The starting design was a nanobody of 119 residues, modelled with all three CDR loops and a little framework against a mostly helical patch of its target, a cyanobacterial inner membrane protein of the DUF1819 family. Every structure and change in binding described here came from computation, with nothing measured at the bench.

Target sequence: MTETTYAARTSHAFVLTETATVAQLIHQGVTQEQIRTQVLVEDLFGLRSQVSRARALQTILKRLGQTTEAYIQFIATGNPDIRRLTILFLILREDRLLREFIAEVLLDKIKGCDRLVTPADLRTFFETKRDSCSAVAAWSESTYKKVASNTLLVLVNAGLLQPTSPKGNYQIRAVPIPSALRQQLLADGLGYYLSLMLDV

Starting nanobody, numbered sequentially rather than by an antibody scheme: QVQLVESGGGLVQAGGSLRLSCGASGTGSYIGIMGWYRQASGKQRELVASILGNGNADYADSVKGRFTISRDNAKNTVYLQMNSLKPEDTAVYYCKAENRILEDGRDYWGQGTQVTVSS

The two are predicted to dock like this:
Amino acid sequence: MTETTYAARTSHAFVLTETATVAQLIHQGVTQEQIRTQVLVEDLFGLRSQVSRARALQTILKRLGQTTEAYIQFIATGNPDIRRLTILFLILREDRLLREFIAEVLLDKIKGCDRLVTPADLRTFFETKRDSCSAVAAWSESTYKKVASNTLLVLVNAGLLQPTSPKGNYQIRAVPIPSALRQQLLADGLGYYLSLMLDV
Amino acid sequence: QVQLVESGGGLVQAGGSLRLSCGASGTGSYIGIMGWYRQASGKQRELVASILGNGNADYADSVKGRFTISRDNAKNTVYLQMNSLKPEDTAVYYCKAENRILEDGRDYWGQGTQVTVSS
């Protein structure tokens, strides 16, 4: 945990299909200018507004621009499982709160032989962060709700959580980590992210 | 910031071979085009070979069939296998990495490695 700040991530940040499409273009040598034209002018993502197109592209380019060609190649040419889990890795690199939610809630529950995440678990986690971090304490109630919703949605899209009964509850799921991704993360000294992907 | 370190240069007789390596390290991205350029004394720096992330390569006409560029994405390394070397291949060889994603668009250059081909 070398980052010192939290970001309030309030919108759906996974963008699996769009991230894969951009990674394929990068892998083929398409320039950033050409990618911007395809997304912003030609509406590659099929989004209704220019603001939505720009926001999605900004998220994707930042995510992909902070990693190496090995991970781009996993996203661009890999099967759905390695693509999804590599994108999760990139999200985890940028999102301290998400990393801490996994470590402090999900991994703690698994250690205690419990795989149920409840609304109380979310409330307790955010109350703890509010008490220990002034940046989080400054968030509006609307921001808390959106960040919590986004956190759960990212984990559902990654396959680590599955909605269950009653509404608002989630089951923790372990997913197989493809060996090529595991080996690359270990070679890069990034084994901590394997634990965050619930490699137990 | 990305740092590029070349190795593998040296003195070789005409008809010989050398293999250049360039490792990329540091903070940031190593995504996009990697390649080799060379600069002979008193001449402008010229492209020798380039390679995309997917392995597609392009070569200057003067080296086609003699030089092979390759990359190892897992190691962030690019290689230049130089065969059938000629005295006119004598130059300082520079590694280049182009970041195609970050808005600053910065190209990164190595410090260069001398290749000298004697007759």

In CDR1, Ile31 rested on the target's Thr67, Thr68, Glu69 and Ile72. In CDR2, Leu52 lay against the target's Gly29, and Asn54 shared a backbone hydrogen bond with its His27. From CDR3, Ile101 nestled among the target's Ile26, Leu61 and Gly65, while Glu103 formed a salt bridge with its Arg36. Framework residues Asn73 and Ala74 hydrogen-bonded to the target's Gln73 and Gln184. This design was the first template, the best so far against which a mutant was judged.

The first mutant combined Ser29Thr and Tyr30Val in CDR1 with Leu52Ser in CDR2, and the prediction was strongly unfavorable. Positions 29 and 30 had only grazed the target, while Leu52 had covered its Gly29. Serine offers far less nonpolar surface, which may have mattered, but the mutant could not be placed reliably enough to tell.

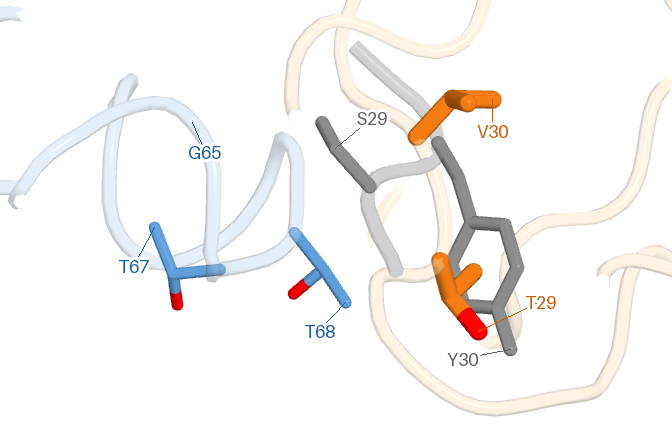
Ser29Thr and Tyr30Val overlaid on the template's pose near the target's Gly65, Thr67 and Thr68, with old side chains gray, new ones orange and target residues blue. These views use one predicted model apiece and draw its polar contacts as dashes; the text follows the consensus of the predictions, so the two can differ.

For this binder, Ser29Val, Tyr30His and Asn56Arg were predicted to help binding. Where Tyr30 had skimmed the surface, His30 lay against the target's Gly65, Thr68 and Ile72, hydrogen-bonded to Glu69, and paired its backbone with those of Gly65 and Thr67. The binder's Ile31 gave up much of its packing. Val29 remained peripheral and Arg56 made no lasting contact, so the reseating around His30 was the likeliest source of the gain. This mutant became the template.

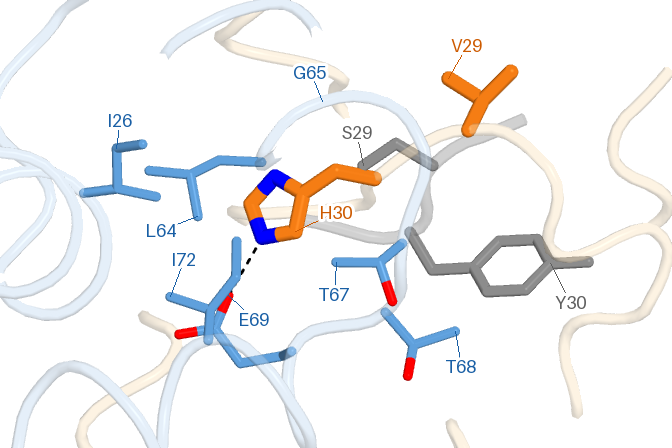
Tyr30His and Ser29Val beside the target's Gly65, Thr67, Thr68, Glu69 and Ile72.

Under Leu52Ile in CDR2 and Asp107Glu in CDR3, modelled binding was better. Isoleucine, branched closer to the backbone than leucine, leaned on the target's Gln28 instead of Gly29. Position 107 had no stable contact before or after. The binder's Leu102 and Asp104 gained packing against the target's Gln66 and Gln32 respectively, while His30 lost its backbone bond to Thr67. A snugger CDR3 may explain the improvement, and both substitutions joined the template.

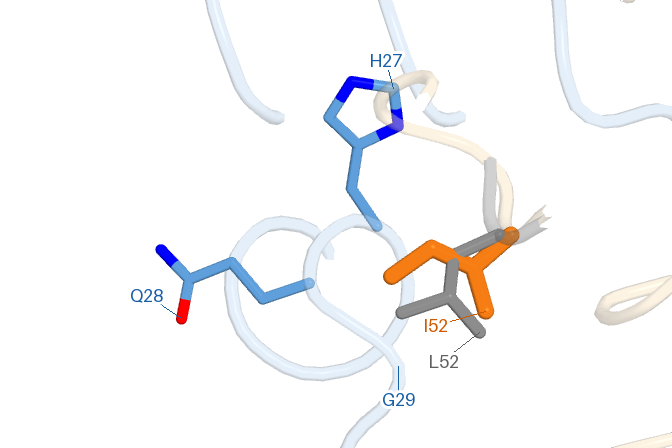
Leu52Ile next to the target's His27, Gln28 and Gly29.

Arg100Ala with Leu102Ala, both in CDR3, came out as highly unfavorable in the model. Arg100 had only brushed the target's Thr31 and Gln32, but Leu102 had covered Gly65 and Gln66. A helical glycine leaves a flat patch that alanine is probably too short to cover, although no dependable pose emerged to confirm this.

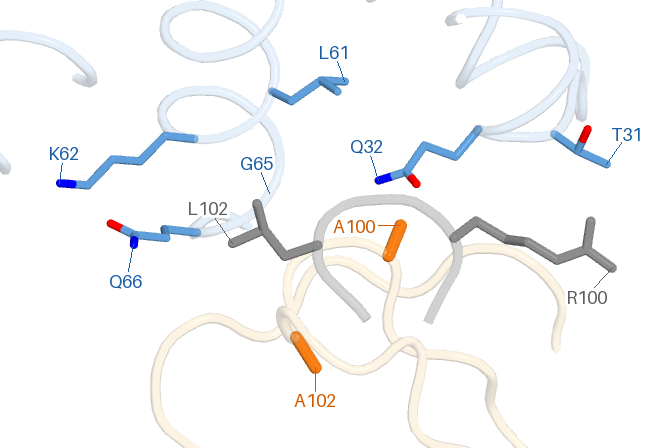
Leu102Ala and Arg100Ala overlaid on the template's pose, with the target's Thr31, Gln32, Gly65 and Gln66.

Gly53Ala in CDR2 and Ile101Ser in CDR3 were expected to hinder binding severely. Gly53 had sat at the edge of contact with the target's His27 and Glu69, and Ile101 had filled a hydrophobic patch formed by Ile26, Leu61, Leu64 and Gly65. A small polar serine would leave that patch largely uncovered, though the complex was too uncertain to apportion blame.

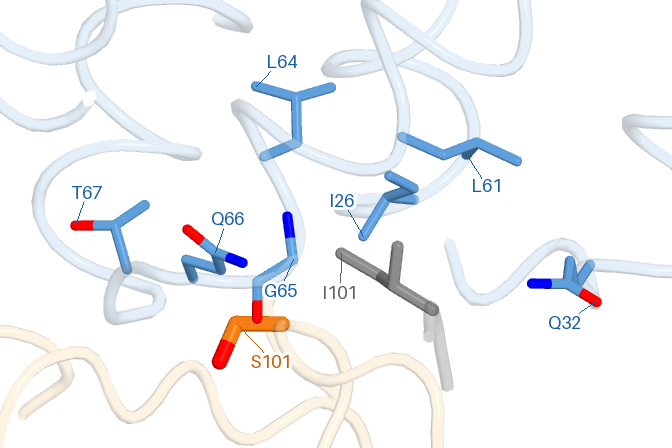
Ile101Ser overlaid on the template's pose among the target's Ile26, Leu61, Leu64 and Gly65.

With Val29Met, Gly53Leu and Arg100Lys, one in each CDR, predicted binding was much worse. The original residues had all touched the target only lightly, and the mutant found no convincing placement, so contacts did not explain the loss. Glycine permits backbone angles that other residues resist, and CDR2 may have depended on that.

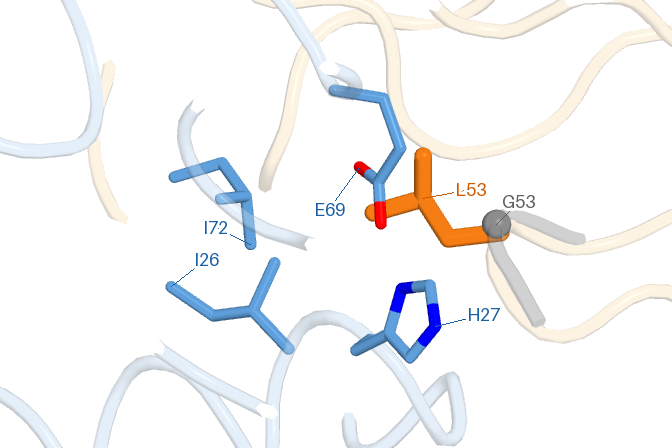
Gly53Leu overlaid on the template's pose near the target's Ile26, His27, Glu69 and Ile72.

The computed effect of Gly28Lys, Gly53Thr and Ile101Leu was strongly unfavorable. In CDR1, Lys28 lost the backbone bond that glycine had made with the target's Thr67, and Leu101 no longer reached the target's Leu61. Thr53 met the target's Glu69, but its neighbors Ile52 and Asn54 lost their hold on Gln28 and His27. CDR2 appeared to have been displaced, and new contacts elsewhere did not compensate.

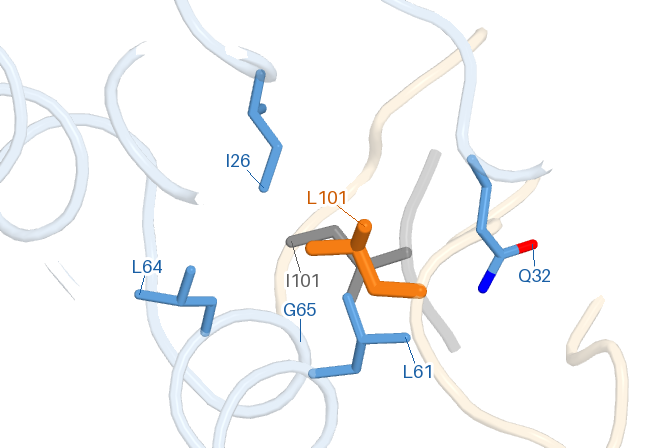
Ile101Leu with the target's Ile26, Gln32, Leu61, Leu64 and Gly65.

For this nanobody, Asn54Glu and Arg100Thr were predicted to impair binding heavily. Asn54 had rested against the target's His27 and bonded to its backbone, whereas Arg100 had been marginal. Glutamate could in principle keep a backbone bond, but it is longer, charged and less suited to tight turns. Without a trustworthy pose, that explanation stayed tentative.

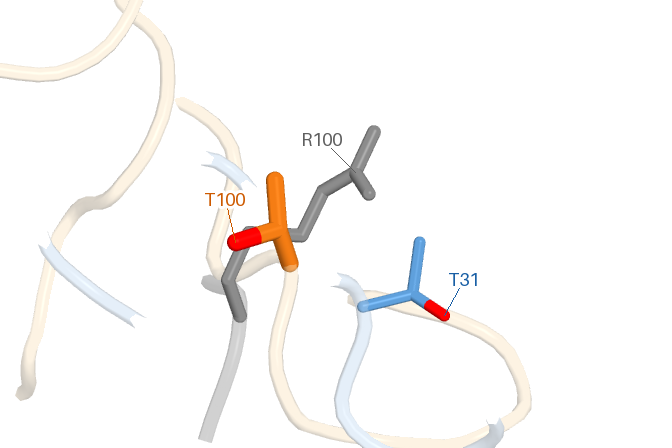
Arg100Thr overlaid on the template's pose beside the target's Thr31.

Under His30Tyr and Ile101Leu, modelled binding was worse. Tyr30 kept the contacts histidine had made and added the target's Ile26 and Thr67, so those interactions were not unique to histidine. Leu101, however, fell away from the target's Leu61 and Leu64, and the binder's Leu102 and Asp104 lost their packing too. The cost seemed to lie in a loosened CDR3.

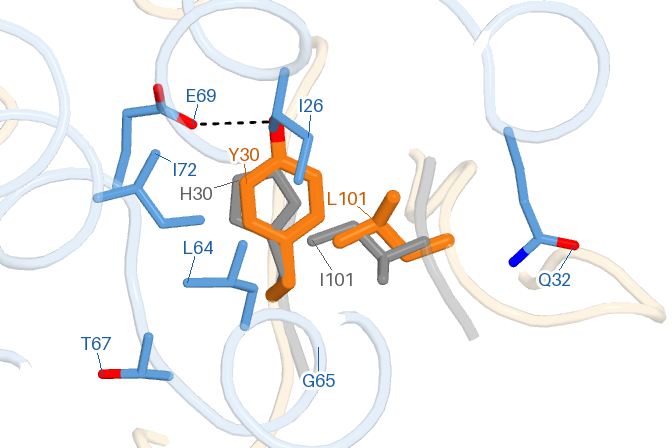
His30Tyr and Ile101Leu with the target's Ile26, Leu64, Gly65, Glu69 and Ile72.

Arg100Asn, Ile101Trp and Asp104Ser, all in CDR3, were unfavorable in the prediction. Tryptophan covered the same hydrophobic patch as isoleucine and also leaned on the target's Gln32. Yet neither Asn100 nor Ser104 held a contact, and Leu102 slipped off the target's Gln66. The large ring evidently fitted, but did not offset the changes around it.

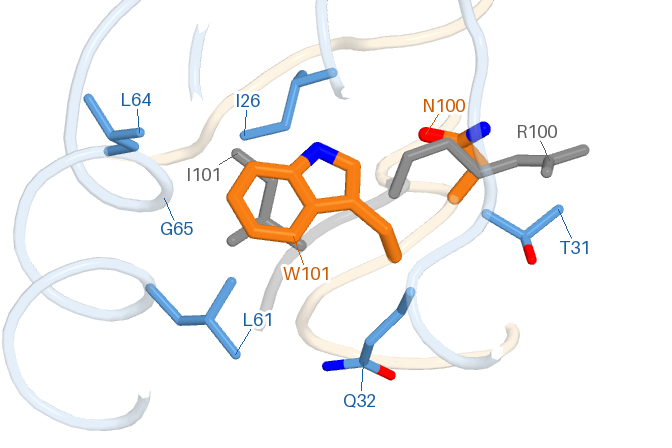
Ile101Trp and Arg100Asn near the target's Ile26, Thr31, Gln32, Leu61 and Leu64.

Gly28His, Gly53Leu and Leu102Thr were expected to hinder binding greatly. His28 preserved the backbone bond to the target's Thr67, CDR1 gained further hydrogen bonds, and Leu53 pressed against the target's His27, Glu69 and Ile72. Meanwhile the shorter Thr102 kept the target's Gly65 but lost Gln66, and Ile52 and Asp104 came off Gln28 and Gln32. As with threonine, a side chain at position 53 may have gained contact at its neighbor's expense.

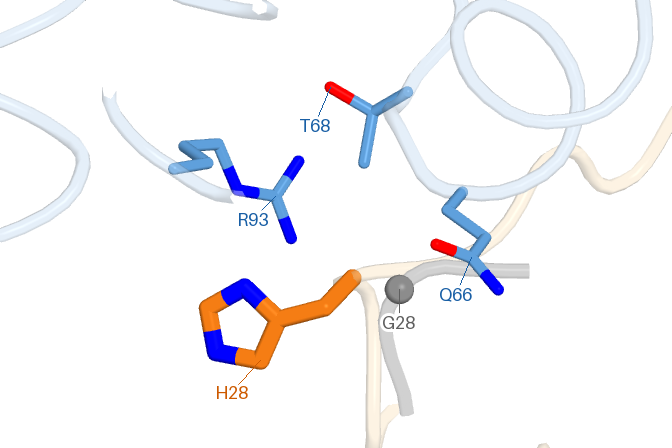
Gly28His near the target's Gln66, Thr68 and Arg93.

With Arg100Tyr and Ile101Thr, computed binding was far weaker. Tyrosine replaced a residue on the fringe of the interface, and the resulting pose was too doubtful to read. Threonine branches like isoleucine but is smaller and carries a hydroxyl, probably a poor match for the target's Ile26, Leu61 and Leu64.

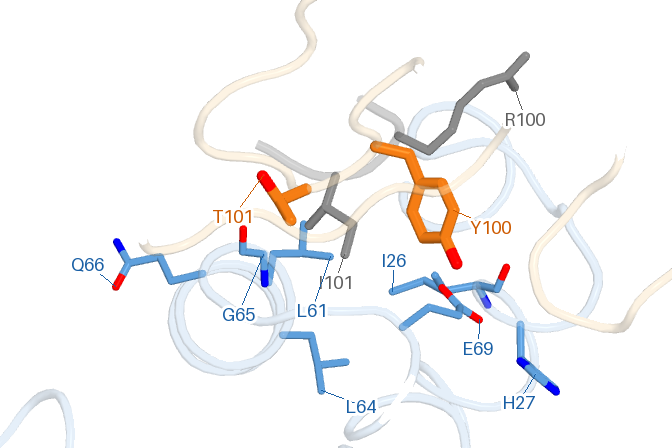
Ile101Thr and Arg100Tyr overlaid on the template's pose, with the target's Ile26, His27, Leu61 and Leu64.

Pairing Asn54Leu with Ile101Leu gave a sharply unfavorable prediction. The substitutions altered the residues holding the target's His27 and its hydrophobic patch, and no reliable complex formed in the model. Leu101 had accompanied a milder loss alongside His30Tyr, which suggested that replacing Asn54 added to the damage.

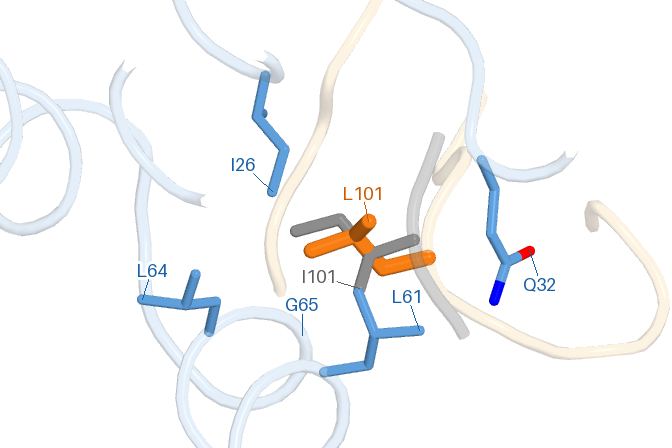
Ile101Leu among the target's Ile26, Gln32, Leu61, Leu64 and Gly65.

For this binder, Val29Leu, His30Gln and Ile31Lys in CDR1 were predicted to hurt binding badly. Val29 and Ile31 had been lightly engaged, while His30 had lain on the target's Gly65 and Ile72 and bonded to Glu69. Glutamine can hydrogen-bond but lacks a flat ring, a possible cause that the uncertain pose left unconfirmed.

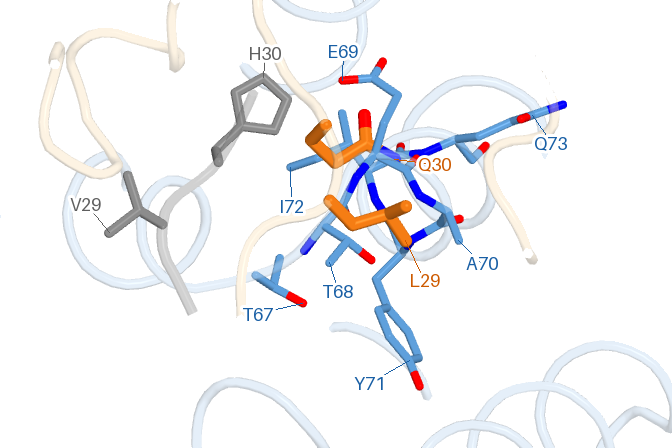
His30Gln and Val29Leu overlaid on the template's pose near the target's Thr67, Thr68, Glu69 and Ile72.

Under Arg100His and Leu102Gln, binding was expected to be worse. His100 engaged more than arginine had, touching the target's Ile26 and Gly29 and hydrogen-bonding to the Ile26 backbone. The polar Gln102, however, abandoned the target's Gly65 and Gln66, and Asp104 left Gln32. Those losses apparently outweighed the gain.

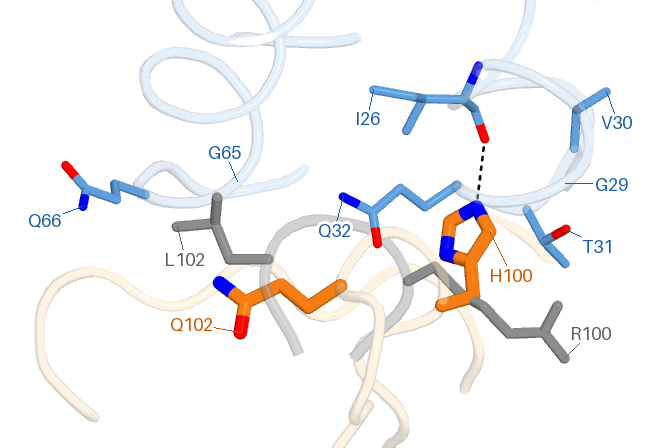
Arg100His and Leu102Gln with the target's Ile26, Gly29, Gln32, Gly65 and Gln66.

The modelled effect of Ile52Gln, Ile101Trp and Leu102Gln was very unfavorable. Trp101 retained the contacts of isoleucine, but Gln52 merely grazed the target's Gln28 and Gly29, Gln102 made no lasting contact, and Asp104 lost the target's Gln32. Exchanging both nonpolar side chains for amides probably removed useful packing on either side of the hydrophobic patch.

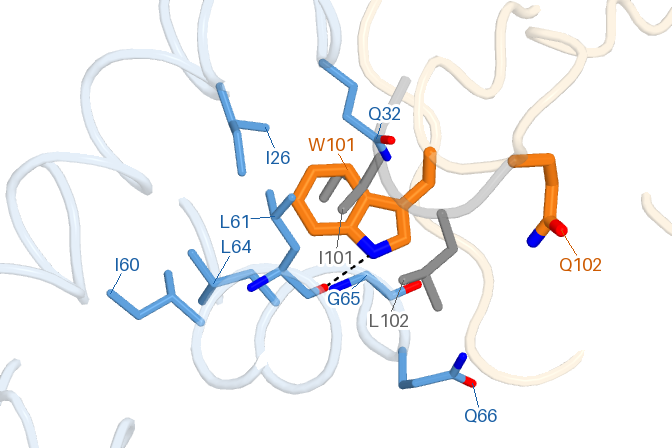
Ile101Trp and Leu102Gln with the target's Ile26, Leu61, Leu64, Gly65 and Gln66.

The best design overall was therefore the third mutant, carrying Ser29Val, Tyr30His, Leu52Ile, Asn56Arg and Asp107Glu. It had a confidently modelled interface and was predicted to bind far better than the starting nanobody.

Its sequence: QVQLVESGGGLVQAGGSLRLSCGASGTGVHIGIMGWYRQASGKQRELVASIIGNGRADYADSVKGRFTISRDNAKNTVYLQMNSLKPEDTAVYYCKAENRILEDGREYWGQGTQVTVSS

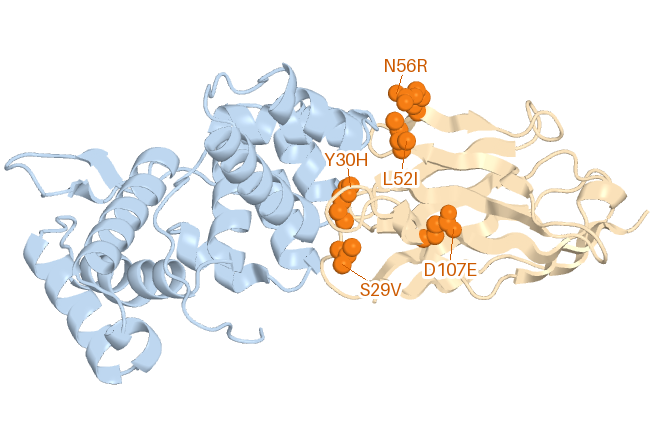
The whole final complex, with the target pale blue, the binder pale orange and side chains that differ from the start as orange spheres.

Since substitutions always came in groups, what this target wants can only be inferred. In CDR3, the predictions favored isoleucine at 101 for the patch of the target's Ile26, Leu61, Leu64 and Gly65, leucine at 102 over Gly65 and Gln66, and aspartate at 104 against Gln32. In CDR1, they favored glycine at 28, bonded to the target's Thr67 backbone, and histidine at 30, a ring able to lie on Gly65 and Ile72 while bonding to Glu69. In CDR2, they favored nonpolar isoleucine at 52 against the target's Gln28, glycine at 53, and asparagine at 54 beside His27. Framework Asn73 and Ala74 kept their hydrogen bonds, though alternatives went untested.

The predictions argued against small or polar replacements at 52, 101 and 102, and against any side chain tried at 53. Leucine and tryptophan could occupy position 101, but never as part of an improvement. Every mutant that replaced Arg100 also fared worse despite its light contact, so the model favored leaving it alone. Above all, it favored keeping the three loops seated together over gaining contacts in one while another came loose.